# Nanobody mutations at the interface with an AgmX/PglI C-terminal domain-containing protein

The target is an AgmX/PglI C-terminal domain-containing protein from Sandaracinus amylolyticus.

Target sequence: MLALALALVSLARADVPPPRPWYALVVREVRVVEAHAPTEDRDRAVLDVHRAMAGFVERVERCARDHGAGAEQGIVRARVRFDRSELPTRTSVVESTLGSAHRACVAEVLPSLAMRPAPRGDVTLDVVIASERRFAW

Starting nanobody, numbered sequentially along the chain: QVQLVESGGGLVQPGGSLRLSCAASGSISRIVQMGWYRQAPGEQRESVASMTIGGYTYYADSVKGRFTISRDNAKNTVALQMNSLKPEDTAVYYCHAYDLPDDEAEAYWGQGTQVTVSS

Predicted complex (target, then binder):
Amino acid sequence: MLALALALVSLARADVPPPRPWYALVVREVRVVEAHAPTEDRDRAVLDVHRAMAGFVERVERCARDHGAGAEQGIVRARVRFDRSELPTRTSVVESTLGSAHRACVAEVLPSLAMRPAPRGDVTLDVVIASERRFAW
Amino acid sequence: QVQLVESGGGLVQPGGSLRLSCAASGSISRIVQMGWYRQAPGEQRESVASMTIGGYTYYADSVKGRFTISRDNAKNTVALQMNSLKPEDTAVYYCHAYDLPDDEAEAYWGQGTQVTVSS
């Protein structure tokens, strides 16, 4: 009993560095905030943007790393307008609790979101992206 | 204000190639994305290809493998190499760009260049 306990303590101490934290961007919300388009186009806009979000987040993360973004938690709320266009006709960062590198990278990548085909009118969406703590194992 | 000027359109036989070019000028802050739309007679305008300042590319399914977008960020120019052209590629091709003076981007458009693919 005691010999086994000492062996377990030795093994635990020798082998495993503590996990280091890292942060990942995740999509927290995609929501229509204004629309003057058929209901079908409004509903499709949410689905299309959701499908695009993994690629969008990957591009933002790459941009942020390239600009030296530090470890941080927070959100960015972005706004994207499609007016009879597959690509955004206007984008903005509405609010951010993340640092300037993350905020700037969201703003830079935001115009690359697409909706295909274009809506028959205009649709404006909010997208909330969060930086959330993870562990490297 | 940003002005976009396209060039390189023309008439070409099926299977041929064309290279479109577009240059941005005017009061430029930071152009974060450039690309190409097209519109055929009686159809809605559709996106063809785009590239972000970071090098990420988008292509419409109908042009993948045939068209190649490239960009010179220092000169604020974008080009579209169009190979294996088909009659259905016939359209007016418009350059577009997003300028980002702040956290808000707005699209700018060229006046278009005609591409005709016909025997």

All structures and outcomes here are computed predictions, and none has been tested experimentally.

## Binder loops facing target Arg59, Arg90 and Pro111

Round 1 changes the binder's Gln33 to Pro, Ile53 to Thr and Tyr98 to Phe. Predicted binding is sharply reduced, and the complex cannot be placed reliably. In the starting design, Gln33 and Tyr98 flank target Pro111 and hydrogen-bond to the backbones of target Ser112 and Pro88, respectively, while Ile53 rests against target Glu108. Neither proline nor phenylalanine can supply those side-chain bonds, which may explain the loss.

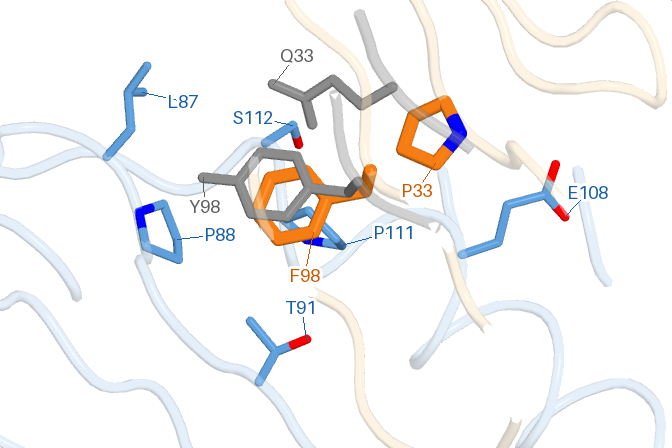
Tyr98 to Phe and Gln33 to Pro near target Pro88, Pro111 and Ser112, with old side chains gray, new ones orange and target residues blue. In every panel, a dashed line is a polar contact in that particular model; only those that persist from model to model count as bonds in the text.

In round 2, Tyr56 to Phe in CDR2 comes with Glu104 to Val in CDR3. The modelled interaction gets much stronger. Phe56 gives up a hydrogen bond to target Arg59 but lies against both it and target Arg62. Val104 loses a salt bridge to target Arg90 while still touching it and target Ser92. Binder Ser47 also gains a hydrogen bond to target Arg116.

Nonpolar contact may suffice beside these arginines, since exposed polar bonds compete with water, but neither mutation can be credited alone. This design becomes the parent sequence.

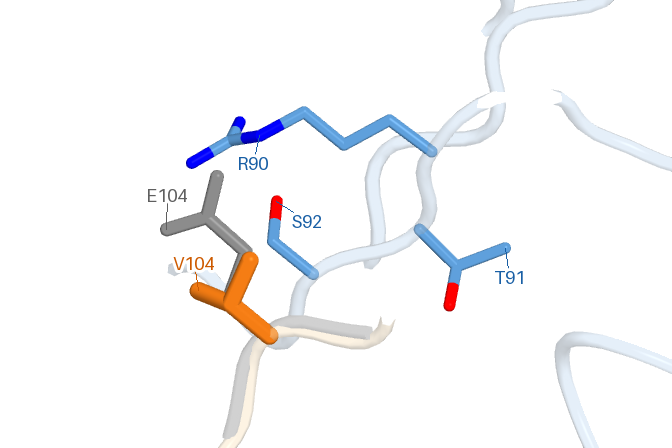
Glu104 to Val beside target Arg90, Thr91 and Ser92.

Round 3 combines Val32 to Ile, Gln33 to Glu and Glu106 to Asp. Predicted binding is greatly reduced, with no dependable pose. Val32 normally touches target Glu108, and Glu106 forms a salt bridge with target Arg90 that a shorter aspartate might struggle to make. Glu33 would also replace a hydrogen-bond donor with a negative charge near the backbone of target Ser112.

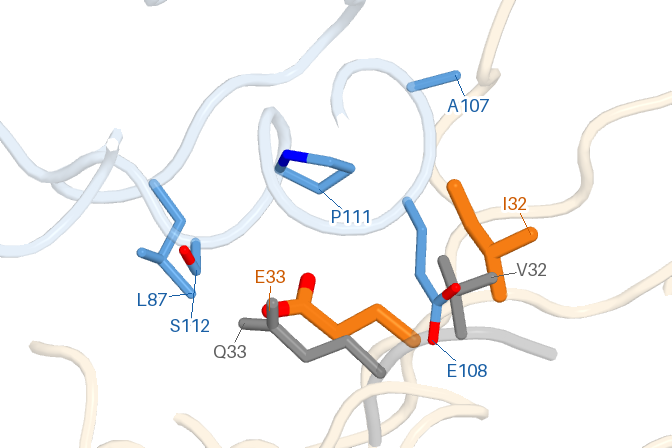
Gln33 to Glu and Val32 to Ile near target Glu108, Pro111 and Ser112.

## CDR3 at target Thr89, and CDR2 at Arg59 and Glu108

Round 4 introduces Ser29 to Phe, Tyr58 to Arg and Ala107 to Arg. Predicted binding is improved, and all three enter the parent sequence. Binder Arg107 keeps alanine's backbone pairing with target Thr89 and adds hydrogen bonds to target Ser85 and the backbones of Leu87 and Pro88. Arg58 trades tyrosine's contact with target Arg116 for a hydrogen bond to the backbone of target Ser112, despite the like charge of target Arg59 nearby.

Position 29 makes no lasting contact either way, and binder Ser47 loses its bonds to target Glu86 and Arg116. The arginines' reach to the target backbone is a plausible, though unisolated, source of the gain.

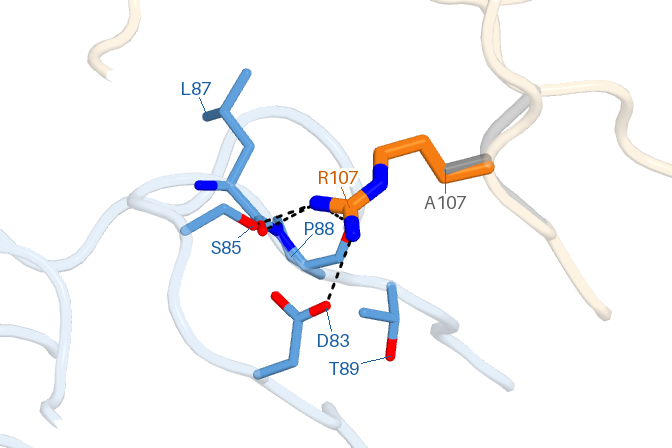
Ala107 to Arg beside target Ser85, Leu87, Pro88 and Thr89.

With Ile53 to Asp and Phe56 to His in round 5, the modelled interaction gets far weaker and the pose becomes uncertain. Aspartate would put a negative charge where isoleucine meets target Glu108, so repulsion is a reasonable guess. Histidine also offers target Arg59 a smaller, more polar ring.

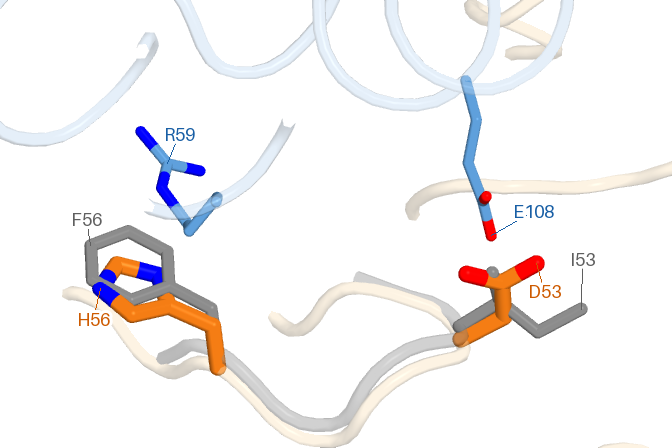
Phe56 to His and Ile53 to Asp, laid onto the earlier pose with target Arg59 and Glu108.

Round 6 pairs Ile53 to Leu with Leu100 to Asn in CDR3. Predicted binding is heavily reduced, leaving no trustworthy pose. Both original residues touch target Glu108, and Leu100 also covers target Ala107. Leucine at 53 preserves hydrophobicity but changes the branching, while asparagine at 100 is polar, so altered shape, lost nonpolar contact or both could be responsible.

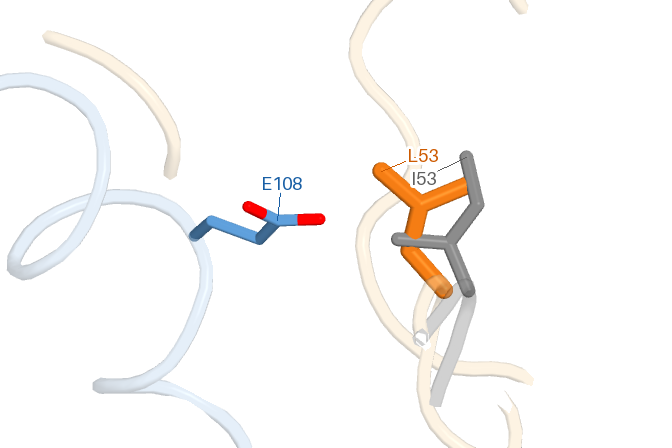
Ile53 to Leu, laid onto the earlier pose with target Glu108.

Round 7 tries Ile53 to Asp alongside Phe56 to Leu. The modelled interaction is much weaker, and no convincing arrangement emerges. Leucine removes the ring lying against target Arg59. Sharing a large loss with round 5 casts suspicion on Asp53 beside target Glu108, although both designs also give up Phe56.

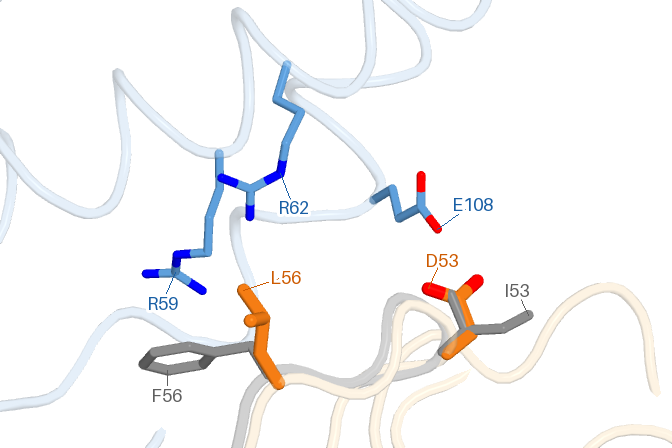
Phe56 to Leu and Ile53 to Asp, laid onto the earlier pose with target Arg59, Arg62 and Glu108.

## The middle of CDR3 and the CDR2 face

In round 8, Tyr98 to Met and Leu100 to Asn together leave predicted binding reduced. Met98 touches target Arg90 and Pro111 but lacks tyrosine's hydrogen bond to the backbone of target Pro88. Asn100 only grazes target Ala107.

CDR1 loosens too: Arg30 and Val32 lose target Glu108, and Gln33 loses its bond to target Ser112. New contacts from binder Ser47 to target Leu87 and binder Gly54 to target Glu108 apparently do not compensate.

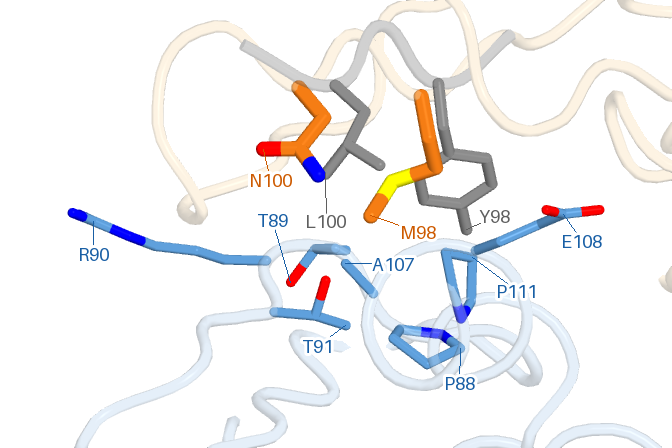
Tyr98 to Met and Leu100 to Asn near target Pro88, Arg90, Ala107 and Pro111.

Round 9 makes a single CDR3 mutation, Pro101 to Lys, and the modelled interaction gets stronger. Neither residue touches the target consistently, so the contacts do not explain this. A change in loop flexibility or overall charge is possible. Lys101 joins the parent sequence.

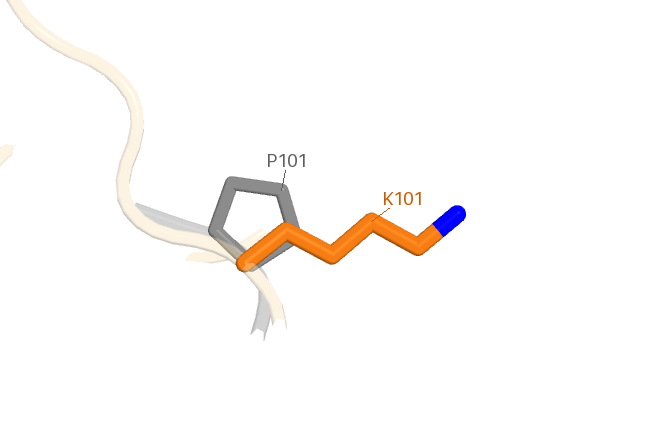
Pro101 to Lys, with no target residue close enough to be drawn.

Round 10 takes the binder's Phe56 to Ile and Tyr59 to Asn. Predicted binding is reduced. Ile56 still meets target Arg59 but lacks the ring's contact with target Ser112, and Asn59 loses tyrosine's faint touch on target Arg116. Binder Gln33 also loosens its hold on target Pro111 and Ser112. A broad ring may span this surface better, though the second mutation clouds the comparison.

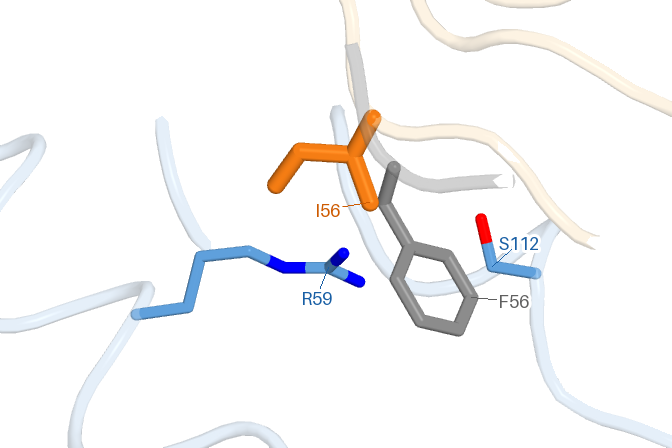
Phe56 to Ile beside target Arg59 and Ser112.

## Along the target's Ser85 to Thr91 segment and across to Pro111

Round 11 changes binder Arg107 to Leu, and predicted binding is essentially unchanged. Leucine drops arginine's side-chain hydrogen bonds but nestles against target Leu87 and Thr89, keeping the backbone pairing with Thr89. Binder His96 gains contact with target Leu87, while Gln33 and Tyr37 rearrange their bonds. Nonpolar contact seems able to substitute for the polar network here. The parent sequence keeps Arg107.

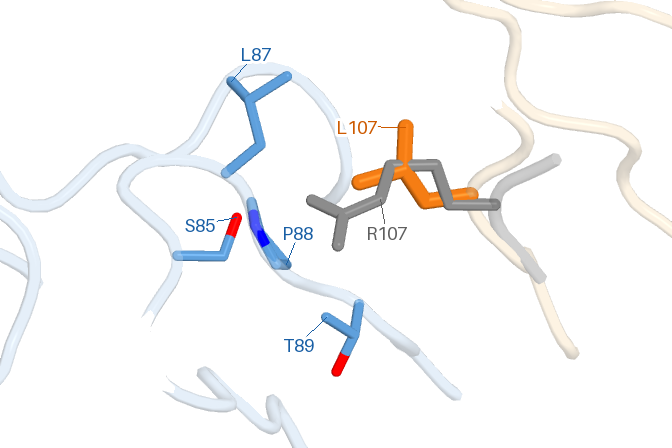
Arg107 to Leu beside target Ser85, Leu87, Pro88 and Thr89.

Tyr98 to Val and Ala105 to Tyr make up round 12. The modelled interaction gets drastically weaker, with no well-defined pose. Valine is probably too short to span target Pro88 and Pro111, and it has no hydroxyl. Ala105 pairs backbone to backbone with target Thr91, an arrangement that a bulky ring might crowd.

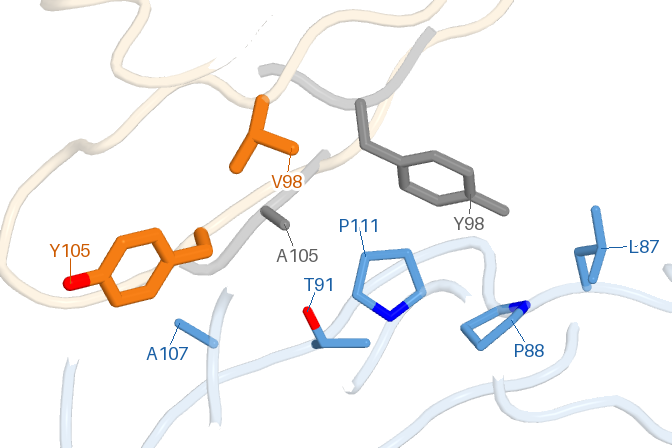
Ala105 to Tyr and Tyr98 to Val near target Pro88, Thr91 and Pro111.

For round 13, the mutations are Gln33 to Trp, Ser50 to Lys and Glu106 to Tyr. Predicted binding is strongly reduced. Trp33 still touches target Pro111 and Ser112, but bonds to the backbone of target Glu108 instead of theirs. Tyr106 stays against target Arg90 without the salt bridge, and Lys50 loses serine's marginal contact with target Leu87.

Framework residues Tyr37 and Ser47 also lose hydrogen bonds to the target's Glu86–Leu87 loop. The cost may therefore be spread across the interface.

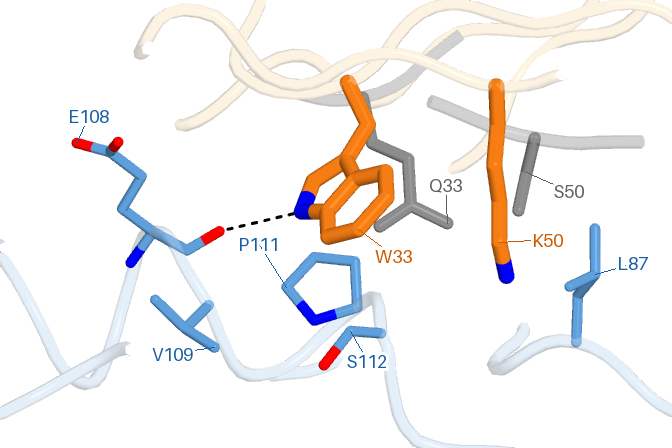
Gln33 to Trp and Ser50 to Lys near target Leu87, Glu108, Pro111 and Ser112.

Round 14 tests binder Arg107 to Gln alone, and the modelled interaction gets weaker. Glutamine touches target Thr89 but loses both the backbone pairing there and arginine's bonds to the preceding loop. Binder Tyr37 and Ser47 lose contacts with target Glu86 as well. Since leucine keeps the pairing and holds level, preserving it may matter more than having a polar side chain.

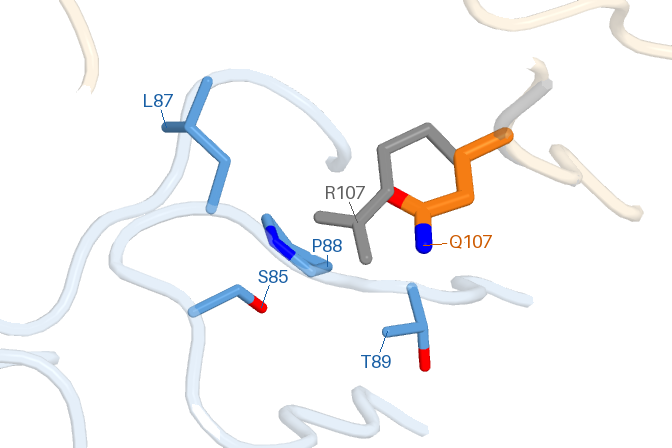
Arg107 to Gln beside target Ser85, Leu87, Pro88 and Thr89.

Round 15 combines Val32 to His, Thr52 to His and Arg107 to Gln. Predicted binding is severely reduced, and the binder finds no reliable placement. Val32 had rested against target Glu108, and Thr52 had brushed target Ser112. The loss exceeds that from Gln107 alone, suggesting that at least one of the larger histidines fits poorly.

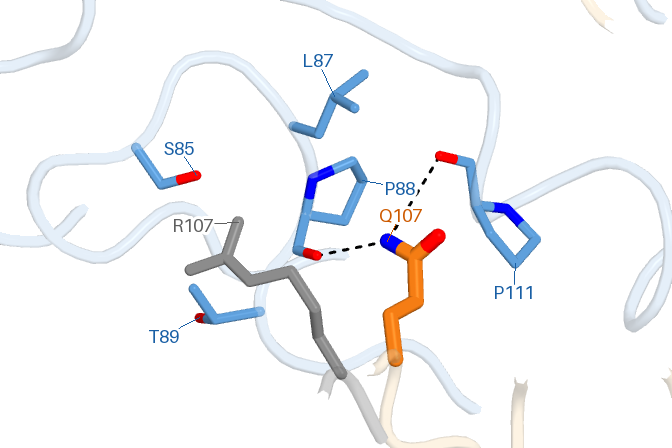
Arg107 to Gln near target Ser85, Leu87, Pro88 and Thr89.

In round 16, Tyr98 to Arg, Leu100 to Val and Arg107 to His make the modelled interaction far weaker, with no credible pose. The mutations remove the ring between target Pro88 and Pro111, shorten the side chain covering target Ala107 and Glu108, and take away arginine's reach toward target Ser85. Their separate effects cannot be told apart.

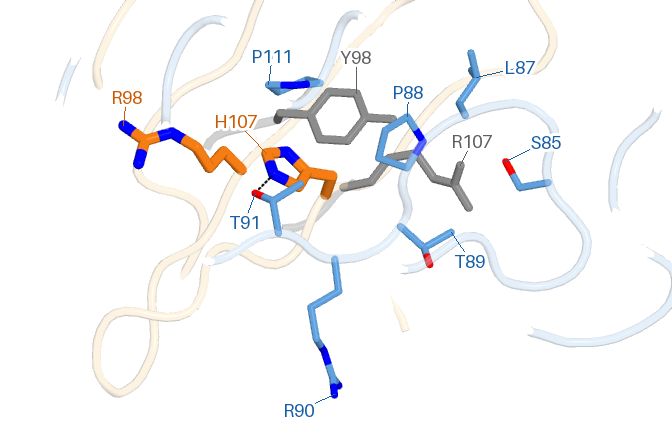
Arg107 to His and Tyr98 to Arg near target Ser85, Pro88, Thr89 and Pro111.

## The interface as a whole

The best design is the parent sequence from round 9, carrying Ser29 to Phe, Tyr56 to Phe, Tyr58 to Arg, Pro101 to Lys, Glu104 to Val and Ala107 to Arg. Its predicted binding is greatly improved over the start, and its interface is modelled with confidence.

Final sequence: QVQLVESGGGLVQPGGSLRLSCAASGSIFRIVQMGWYRQAPGEQRESVASMTIGGFTRYADSVKGRFTISRDNAKNTVALQMNSLKPEDTAVYYCHAYDLKDDVAERYWGQGTQVTVSS

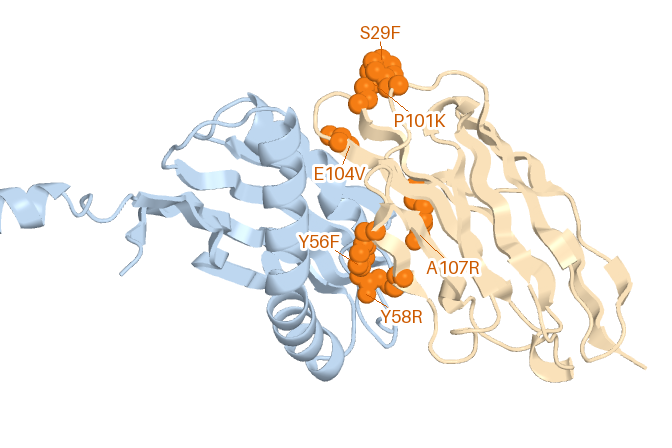
The final complex, with the target pale blue, the binder pale orange and side chains that differ from the start as orange spheres.

The predictions favor a CDR3 whose positions 103, 105 and 107 pair backbone to backbone with target Val93, Thr91 and Thr89. Binder Asp103 and Glu106 supply negative charges for target Arg103 and Arg90, while position 104 can be nonpolar. Position 107 suits arginine or leucine better than glutamine, and lysine is preferred to proline at the noncontacting position 101. Framework Tyr37 and Ser47 hold the target loop around Glu86.

On the target's helical face, the predictions favor keeping binder Tyr98 between Pro88 and Pro111, and Gln33 as a donor to the backbone at Pro111 and Ser112. Target Glu108 is met by a salt bridge from Arg30 and by nonpolar Val32, Ile53 and Leu100. Binder Phe56 provides a ring against target Arg59, with Arg58 reaching target Ser112.

The changes to avoid are an acid at 53, a polar residue at 100, extra bulk at 32, and replacement of Gln33 or Tyr98. These warnings come from combined mutations, so each is less certain than the single-mutation results at 101 and 107.